Researcher: One glutamate on a helix of our target, a CRM domain-containing protein, has tyrosines, a lysine and an isoleucine from our nanobody gathered around it.

The target: MPLTNEQKKQYKSIGHDLKPVLIVAGNGLTEGVLVELERALADHELIKVEIRSEDREARAEAIAGLCKAGRAELVQTIGKKALIYRRNPQPNKQLSNIHRYK

The starting nanobody: EVQLVESGGGLVQPGGSLRLSCAASGFTLRYNIMAWFRQAPGKEREGVSGIFPALGYTYYADSVKGRFTISSDNAKNTVYLQMNSLRPEDTAVYYCARKDYKRTGRRVEEQRTYWGKGTLVTVSS

Predicted starting complex, target first:
Amino acid sequence: MPLTNEQKKQYKSIGHDLKPVLIVAGNGLTEGVLVELERALADHELIKVEIRSEDREARAEAIAGLCKAGRAELVQTIGKKALIYRRNPQPNKQLSNIHRYK
Amino acid sequence: EVQLVESGGGLVQPGGSLRLSCAASGFTLRYNIMAWFRQAPGKEREGVSGIFPALGYTYYADSVKGRFTISSDNAKNTVYLQMNSLRPEDTAVYYCARKDYKRTGRRVEEQRTYWGKGTLVTVSS
């Protein structure tokens, strides 16, 4: 179920202080990136990723690919960073960025 | 202990089909990159296809796209490679592999690959 506009606003606020946990570089969506993407989404639900490309169009494609591959929703882009979200039905409340920020 | 056991190889005519199986033990298939590689006589081992079951992500070498399908059964801890429209150039020993990665800071690097013993596929008249 897609995020509501109010949920996106809330998640953007949470995301403001998050540091990127994953870098996607010139190799794009490598197997290693996919493994870490899954671990980060499962643990934290809301994560910030950094796309190290000077090409704005290439960055947009990489973000779309991450979201598709991770079955995640794009919340926000800021420069070379993207905030993405995937709900974990059984979250670890100590690791989830949604639950530990009450 | 990580073990990978391939089966399903054999002799088949061009245009035929085979289904390879890789029974995995010692780890949970779902959270690991699994791949098929092949090595023809006198050639270097090459990647054929891979799967990351947790995300439902699959990929294929250009030479096999549209003809080969990788899949997994997490309950049976088994990876499959369905090979259709086989050609003589597909003749090789096929290996199942688990590819491990480690995180160094915010980057990810290959660490180790676990290999099965291989299963021979021969495509010939």

Numbering is sequential along each chain, and substitutions are always in the binder. How does it sit?

Modeller: That glutamate is target E31. Binder CDR1 and CDR2 lie against its helix, around E31, L34, V35 and E38, while CDR3 reaches across to the target strand at I23. Every structure and outcome here is a computed view of the interface, not a laboratory measurement.

Researcher: Is predicted binding tighter or looser after G56->D?

Modeller: Tighter. The CDR2 glycine has no steady contact, whereas aspartate forms a salt bridge with R71 on a target loop. That charge pairing probably explains the gain, and this candidate becomes the working design.

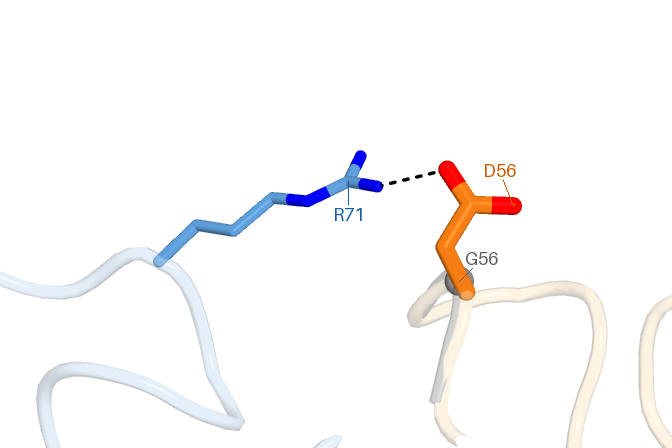
G56->D beside target R71, with old side chains gray, new ones orange and target residues blue. Throughout, dashed lines are the polar contacts of just the one model drawn; some don't hold up in repeat predictions, and the text doesn't count them.

Researcher: Is modelled binding worse or better with F52->M, Y101->L, R106->I and R107->W?

Modeller: Far worse, with no reliable pose. In the working design, F52 rests on target L34, V35 and E38, Y101 hydrogen-bonds to target E31, and R106 pairs with target E50. Losing both aromatic rings could loosen the helix contact, but blame can't be assigned.

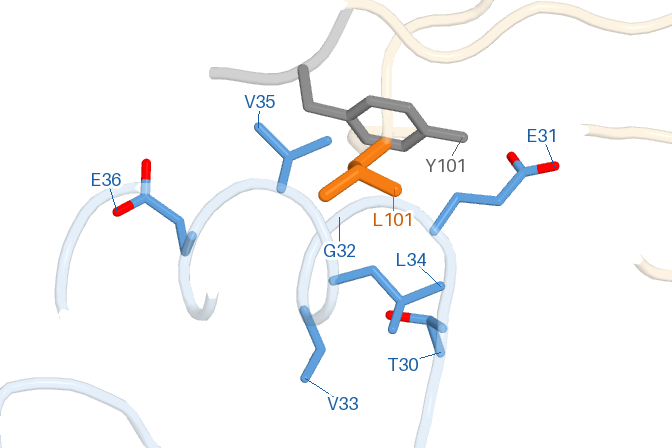
Y101->L near target E31, G32 and V35, overlaid on the earlier pose.

Researcher: Is R103->K with V108->S a predicted upgrade or downgrade?

Modeller: A large downgrade, leaving the placement uncertain. Both CDR3 residues normally touch target E36, and V108 also covers target G32 and V33. A small polar serine may be a poor cover for that surface.

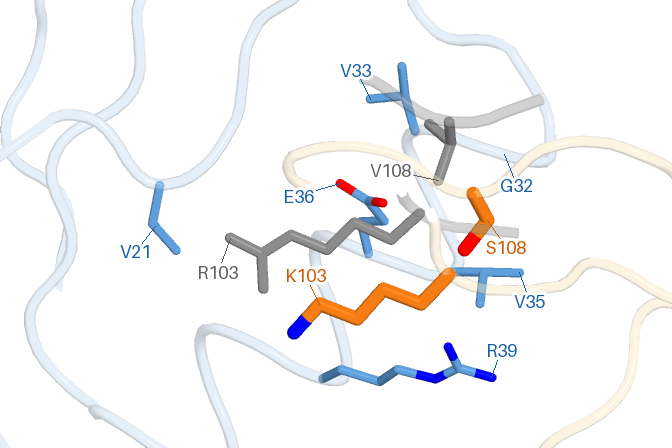
V108->S and R103->K near target G32, V33 and E36.

Researcher: Are I33->A, A54->R, D56->Q and Y57->I together expected to enhance or reduce affinity?

Modeller: Expected to reduce it sharply, and no convincing complex emerges. They shrink the side chains lying on target E31, V35 and L34, put a long arginine where alanine meets target E38, and remove the charge facing target R71. Any of these could matter.

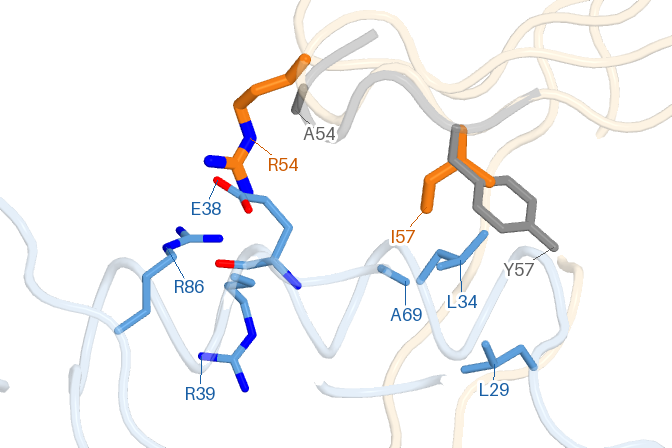
A54->R and Y57->I near target L34 and E38, overlaid on the earlier pose.

Researcher: Do F52->W, L55->W, Y101->F and R103->P render the binder less effective in the prediction?

Modeller: Yes, much less, and its position is unresolved. F52 and L55 already lie against target E38, so two tryptophans may crowd the helix. Proline also constrains the CDR3 backbone, and phenylalanine cannot make Y101's hydrogen bond. These effects aren't separable here.

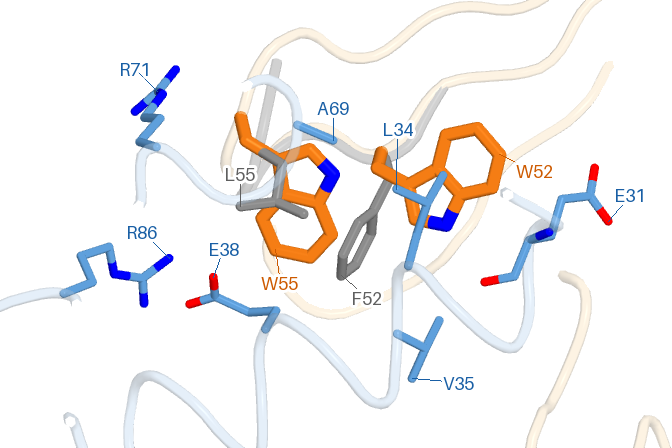
L55->W and F52->W near target L34, V35 and E38, overlaid on the earlier pose.

Researcher: Tighter or looser in the model after I33->Q, Y57->N, Y101->L and R107->K?

Modeller: Far looser, without a dependable pose. Polar amides replace side chains that cover target V35 and L34, and the ring over target E31 and G32 disappears. Lost nonpolar packing is a plausible cause.

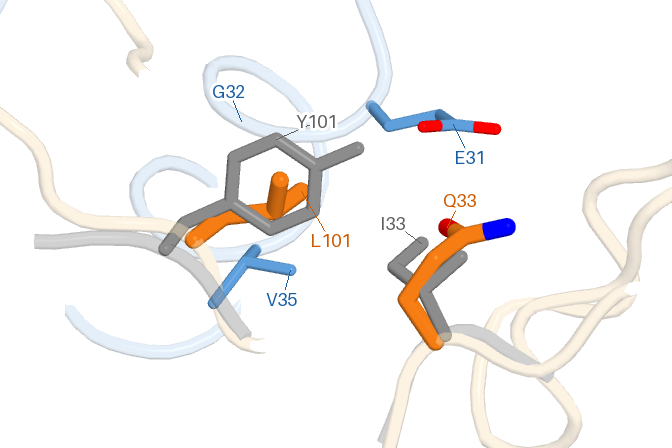
Y101->L and I33->Q near target E31, G32 and V35, overlaid on the earlier pose.

Researcher: Is predicted binding worse or better with I33->V and F52->E?

Modeller: Much worse; the binder finds no clear seat. Valine shortens the CDR1 side chain on target V35. Glutamate puts a negative charge where the ring meets target L34, V35 and the acidic E38, making it my stronger suspect, though it isn't tested alone.

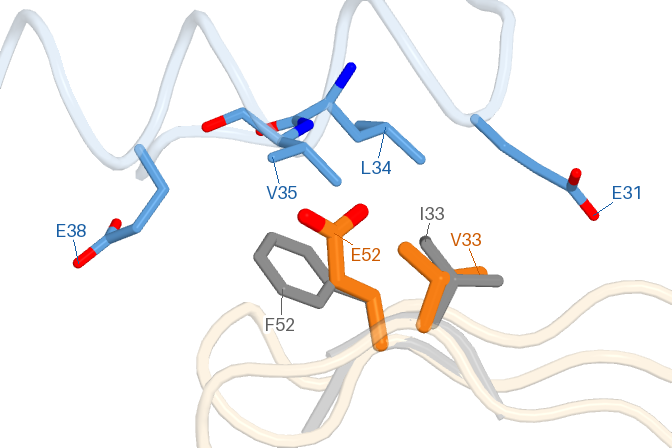
F52->E and I33->V near target L34, V35 and E38, overlaid on the earlier pose.

Researcher: Is R103->K with R106->L an upgrade or a downgrade for modelled binding?

Modeller: An upgrade, and the new working design. K103 adds a hydrogen bond to the backbone of target V21. L106 gives up the salt bridge with target E50 but escapes the like charge of target R52, adds L22 to its packing on target V21 and I23, and keeps the backbone hydrogen bond with I23. Either substitution could be responsible. With lysine acceptable here, V108->S looks the likelier cause of that earlier loss.

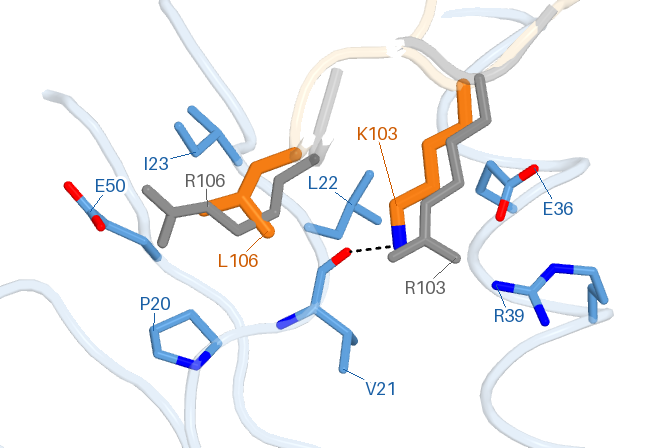
R106->L and R103->K near target V21, L22, I23 and E36.

Researcher: Are K103->R and L106->G expected to be affinity-enhancing or affinity-reducing?

Modeller: Expected to be reducing. R103 gains a salt bridge with target E36 but loses the bond to target V21. Glycine keeps the backbone bond to target I23 while shedding leucine's packing, which suggests that backbone pairing alone can't compensate.

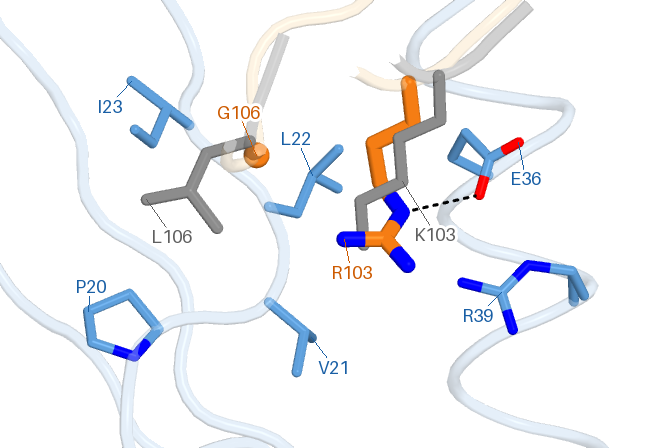
K103->R and L106->G near target V21, I23 and E36.

Researcher: Do L55->Y and Y57->L make it a less effective binder, as modelled?

Modeller: Yes, by a wide margin, with no trustworthy pose. In the working design, L55 touches target E38 and G70, and Y57 touches target L34 and A69. Swapping them preserves composition, so shape at each position probably matters.

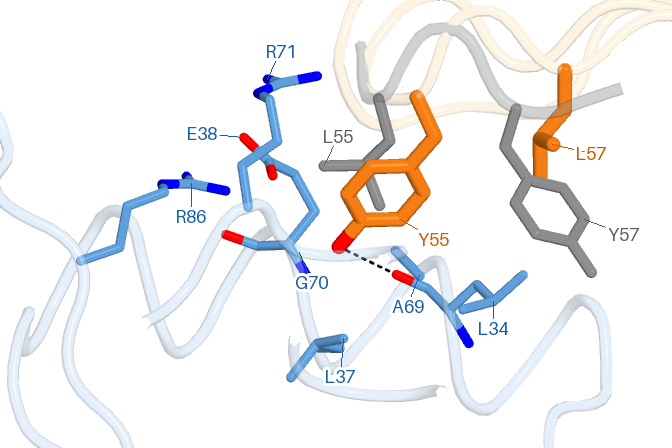
L55->Y and Y57->L near target L34, E38, A69 and G70.

Researcher: Is computed binding tighter or looser after F52->W and Y59->K?

Modeller: Much looser, and the docking is uncertain. Tryptophan may again be too bulky against target L34, V35 and E38. Lysine could in principle pair with target E31, but it also removes the tyrosine's packing and hydrogen bond there.

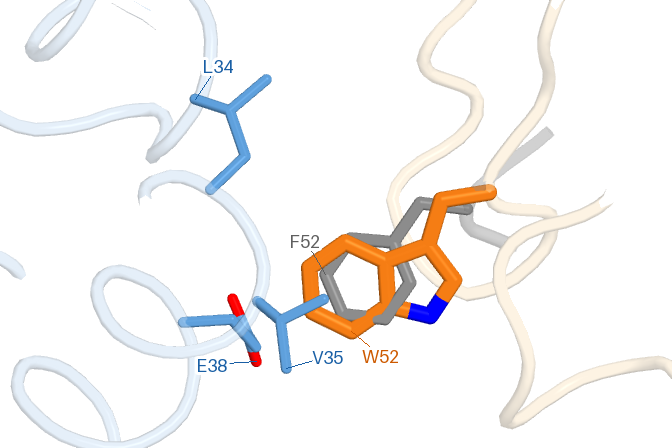
F52->W near target L34, V35 and E38.

Researcher: Worse or better predicted binding with Y31->L and Y59->S?

Modeller: Better, so both enter the working design. Binder Y31 only grazes target E38, and leucine makes no steady contact. S59 loses the tyrosine's hydrogen bond and hardly reaches target E31. The contacts don't explain the gain, but that bond appears dispensable.

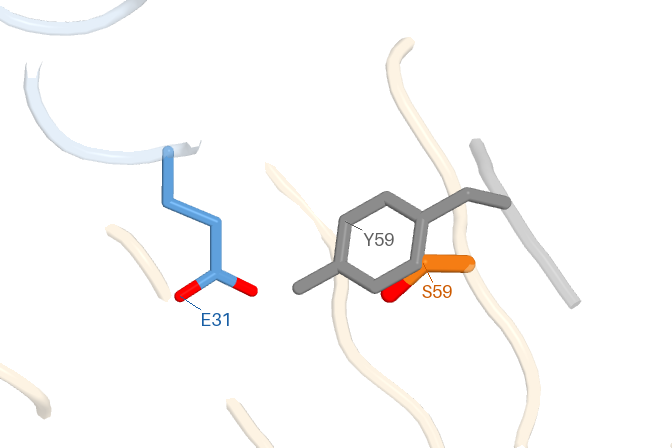
Y59->S beside target E31.

Researcher: Does the model make F52->H with L106->W an upgrade or a downgrade?

Modeller: A steep downgrade. Histidine keeps target V35 and E38 but loses L34. Tryptophan loses target L22 and the backbone bond to I23. Binder D56 also trades target R71 for K68 and A69, and L55 leaves target G70, suggesting that the binder shifts.

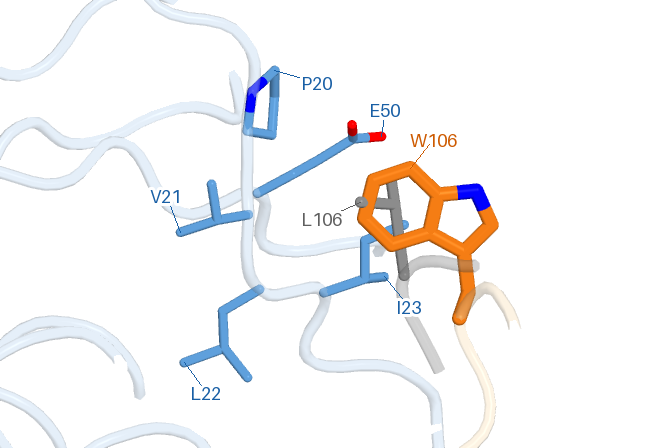
L106->W near target P20, V21, L22 and I23.

Researcher: Should we expect P53->T, S59->Y, L106->G and R107->G to enhance or reduce affinity?

Modeller: Expect a large reduction. Y59 regains its bond to target E31, and position 53 stays out of contact. But G106 loses its packing and backbone bond at target I23, G107 merely brushes that residue, and K103 loses the salt bridge it has in the working design with target E36. Consecutive glycines may leave CDR3 too flexible, despite a new backbone hydrogen bond from G105 to target R52.

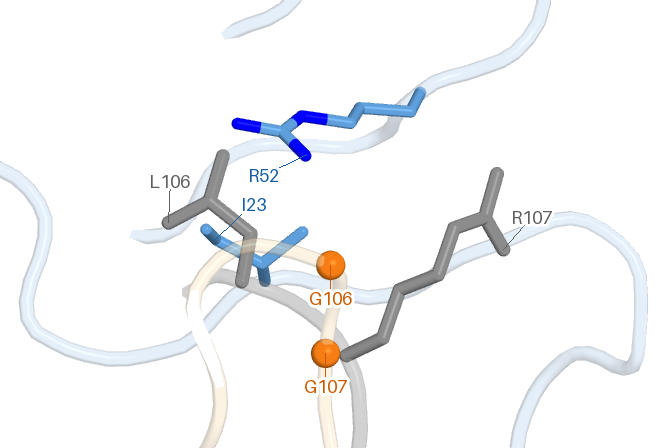
L106->G and R107->G near target I23 and R52, with the old binder overlaid on the new pose.

Researcher: Do S59->T and L106->V render it less effective at binding, by prediction?

Modeller: Yes, less effective. Threonine loses serine's faint touch on target E31. Valine keeps the strand contacts but misses target P20, which leucine reaches in the working design, and L55 slips off target G70. The shorter reach at 106 may contribute.

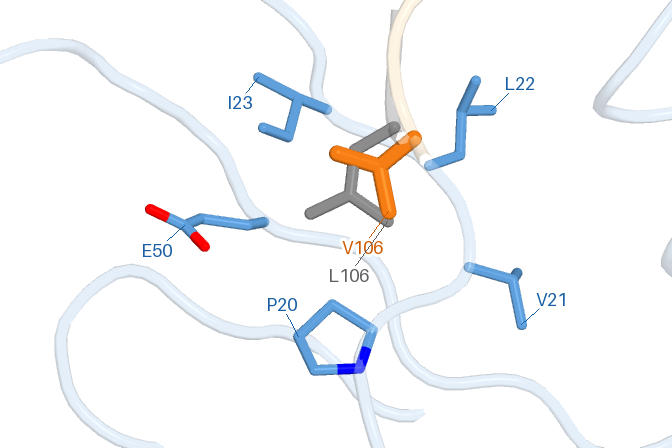
L106->V near target P20, V21, L22 and I23.

Researcher: Tighter or looser predicted binding after R107->T?

Modeller: Neither, really. Threonine removes a positive charge near target R52 and only skims target I23. The working design keeps its arginine.

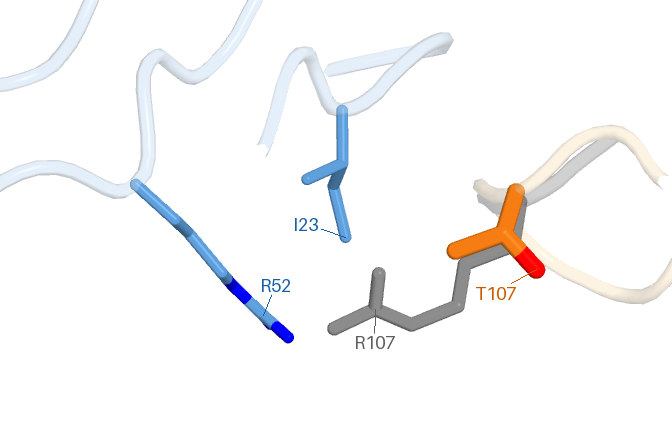
R107->T near target I23 and R52.

Researcher: Is modelled binding worse or better with R107->Q?

Modeller: Neither; it is about unchanged, and arginine stays. Glutamine lightly touches target I23 and R52. Since neither neutral replacement helps, the like-charge pairing probably costs little, perhaps because water screens it.

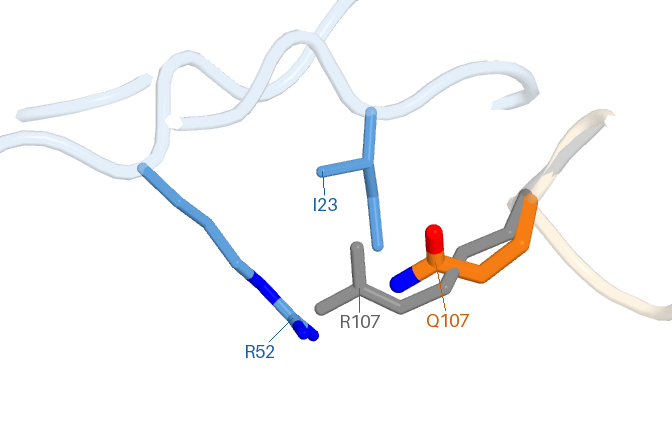
R107->Q near target I23 and R52.

Researcher: Are I33->L, P53->S, Y101->F and T113->I together a predicted upgrade or downgrade?

Modeller: An upgrade, and all are carried forward. L33 still lies on target E31 and V35. F101 loses the hydrogen bond to target E31 but extends its packing from E31 and G32 to V35. Positions 53 and 113 make no steady contact. Fuller cover of V35 may help, though no substitution is isolated. Phenylalanine itself seems unlikely to explain the earlier setback that included it.

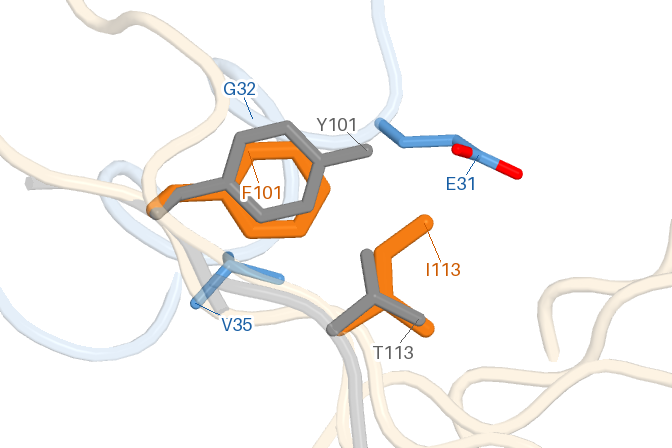
Y101->F and T113->I, shown with target E31, G32 and V35.

Researcher: Are A54->P, L55->I, Y57->G and K103->R expected to enhance or reduce affinity?

Modeller: Expected to reduce it greatly, with no settled pose. Glycine removes the ring on target E31 and L34, while proline and a beta-branched isoleucine may reshape CDR2 beside target E38. K103's bond to target V21 is also at risk.

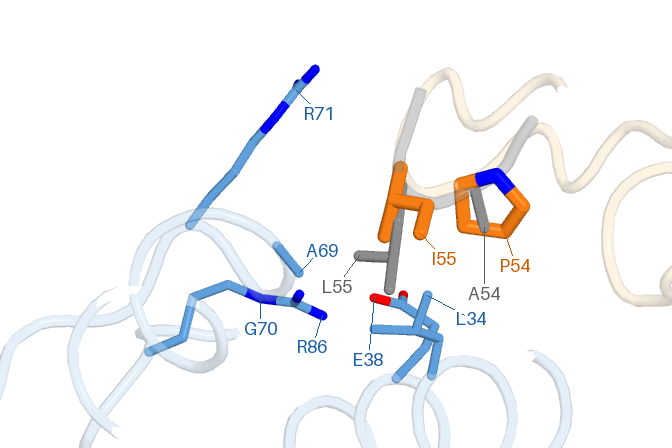
L55->I and A54->P near target L34, E38, A69 and G70.

Researcher: Which design comes out best overall?

Modeller: The one that adds I33->L, P53->S, Y101->F and T113->I to G56->D, R103->K, R106->L, Y31->L and Y59->S. It is predicted to bind far better than the starting nanobody, with a confidently modelled interface.

Its sequence: EVQLVESGGGLVQPGGSLRLSCAASGFTLRLNLMAWFRQAPGKEREGVSGIFSALDYTSYADSVKGRFTISSDNAKNTVYLQMNSLRPEDTAVYYCARKDFKKTGLRVEEQRIYWGKGTLVTVSS

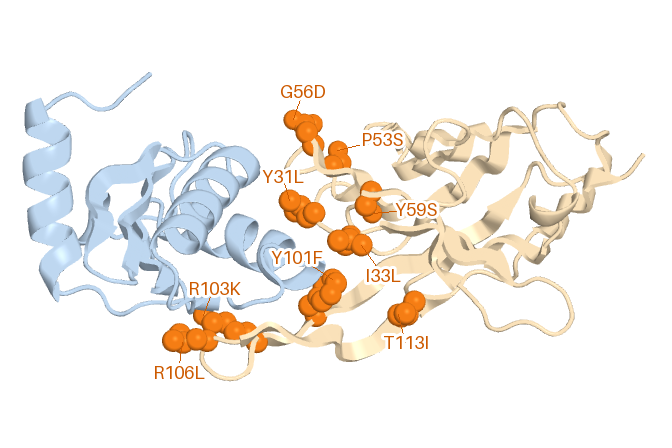
The final complex, with the target pale blue, the binder pale orange and side chains that differ from the start as orange spheres.

Researcher: What does this target want from a binder?

Modeller: The predictions favor close nonpolar cover of the helix from target E31 to E38. The binder supplies leucine or isoleucine at 33, aromatic rings at 52, 57 and 101, alanine at 54, leucine at 55 and valine at 108. Charged partners complete the site: binder D56 for target R71, K99 for E31 and K103 for E36, although K99 is never varied. Along target P20 to I23, they favor leucine at 106, combining side-chain packing with a backbone hydrogen bond. The hydroxyl bonds from tyrosines 59 and 101 seem optional, and 107 tolerates neutral polar side chains.

The predictions argue against replacing F52, against glycine, valine or tryptophan at 106, and against stripping the ring from 57 or making 108 small and polar. Those warnings all come from combined substitutions, so they are less certain for any single position.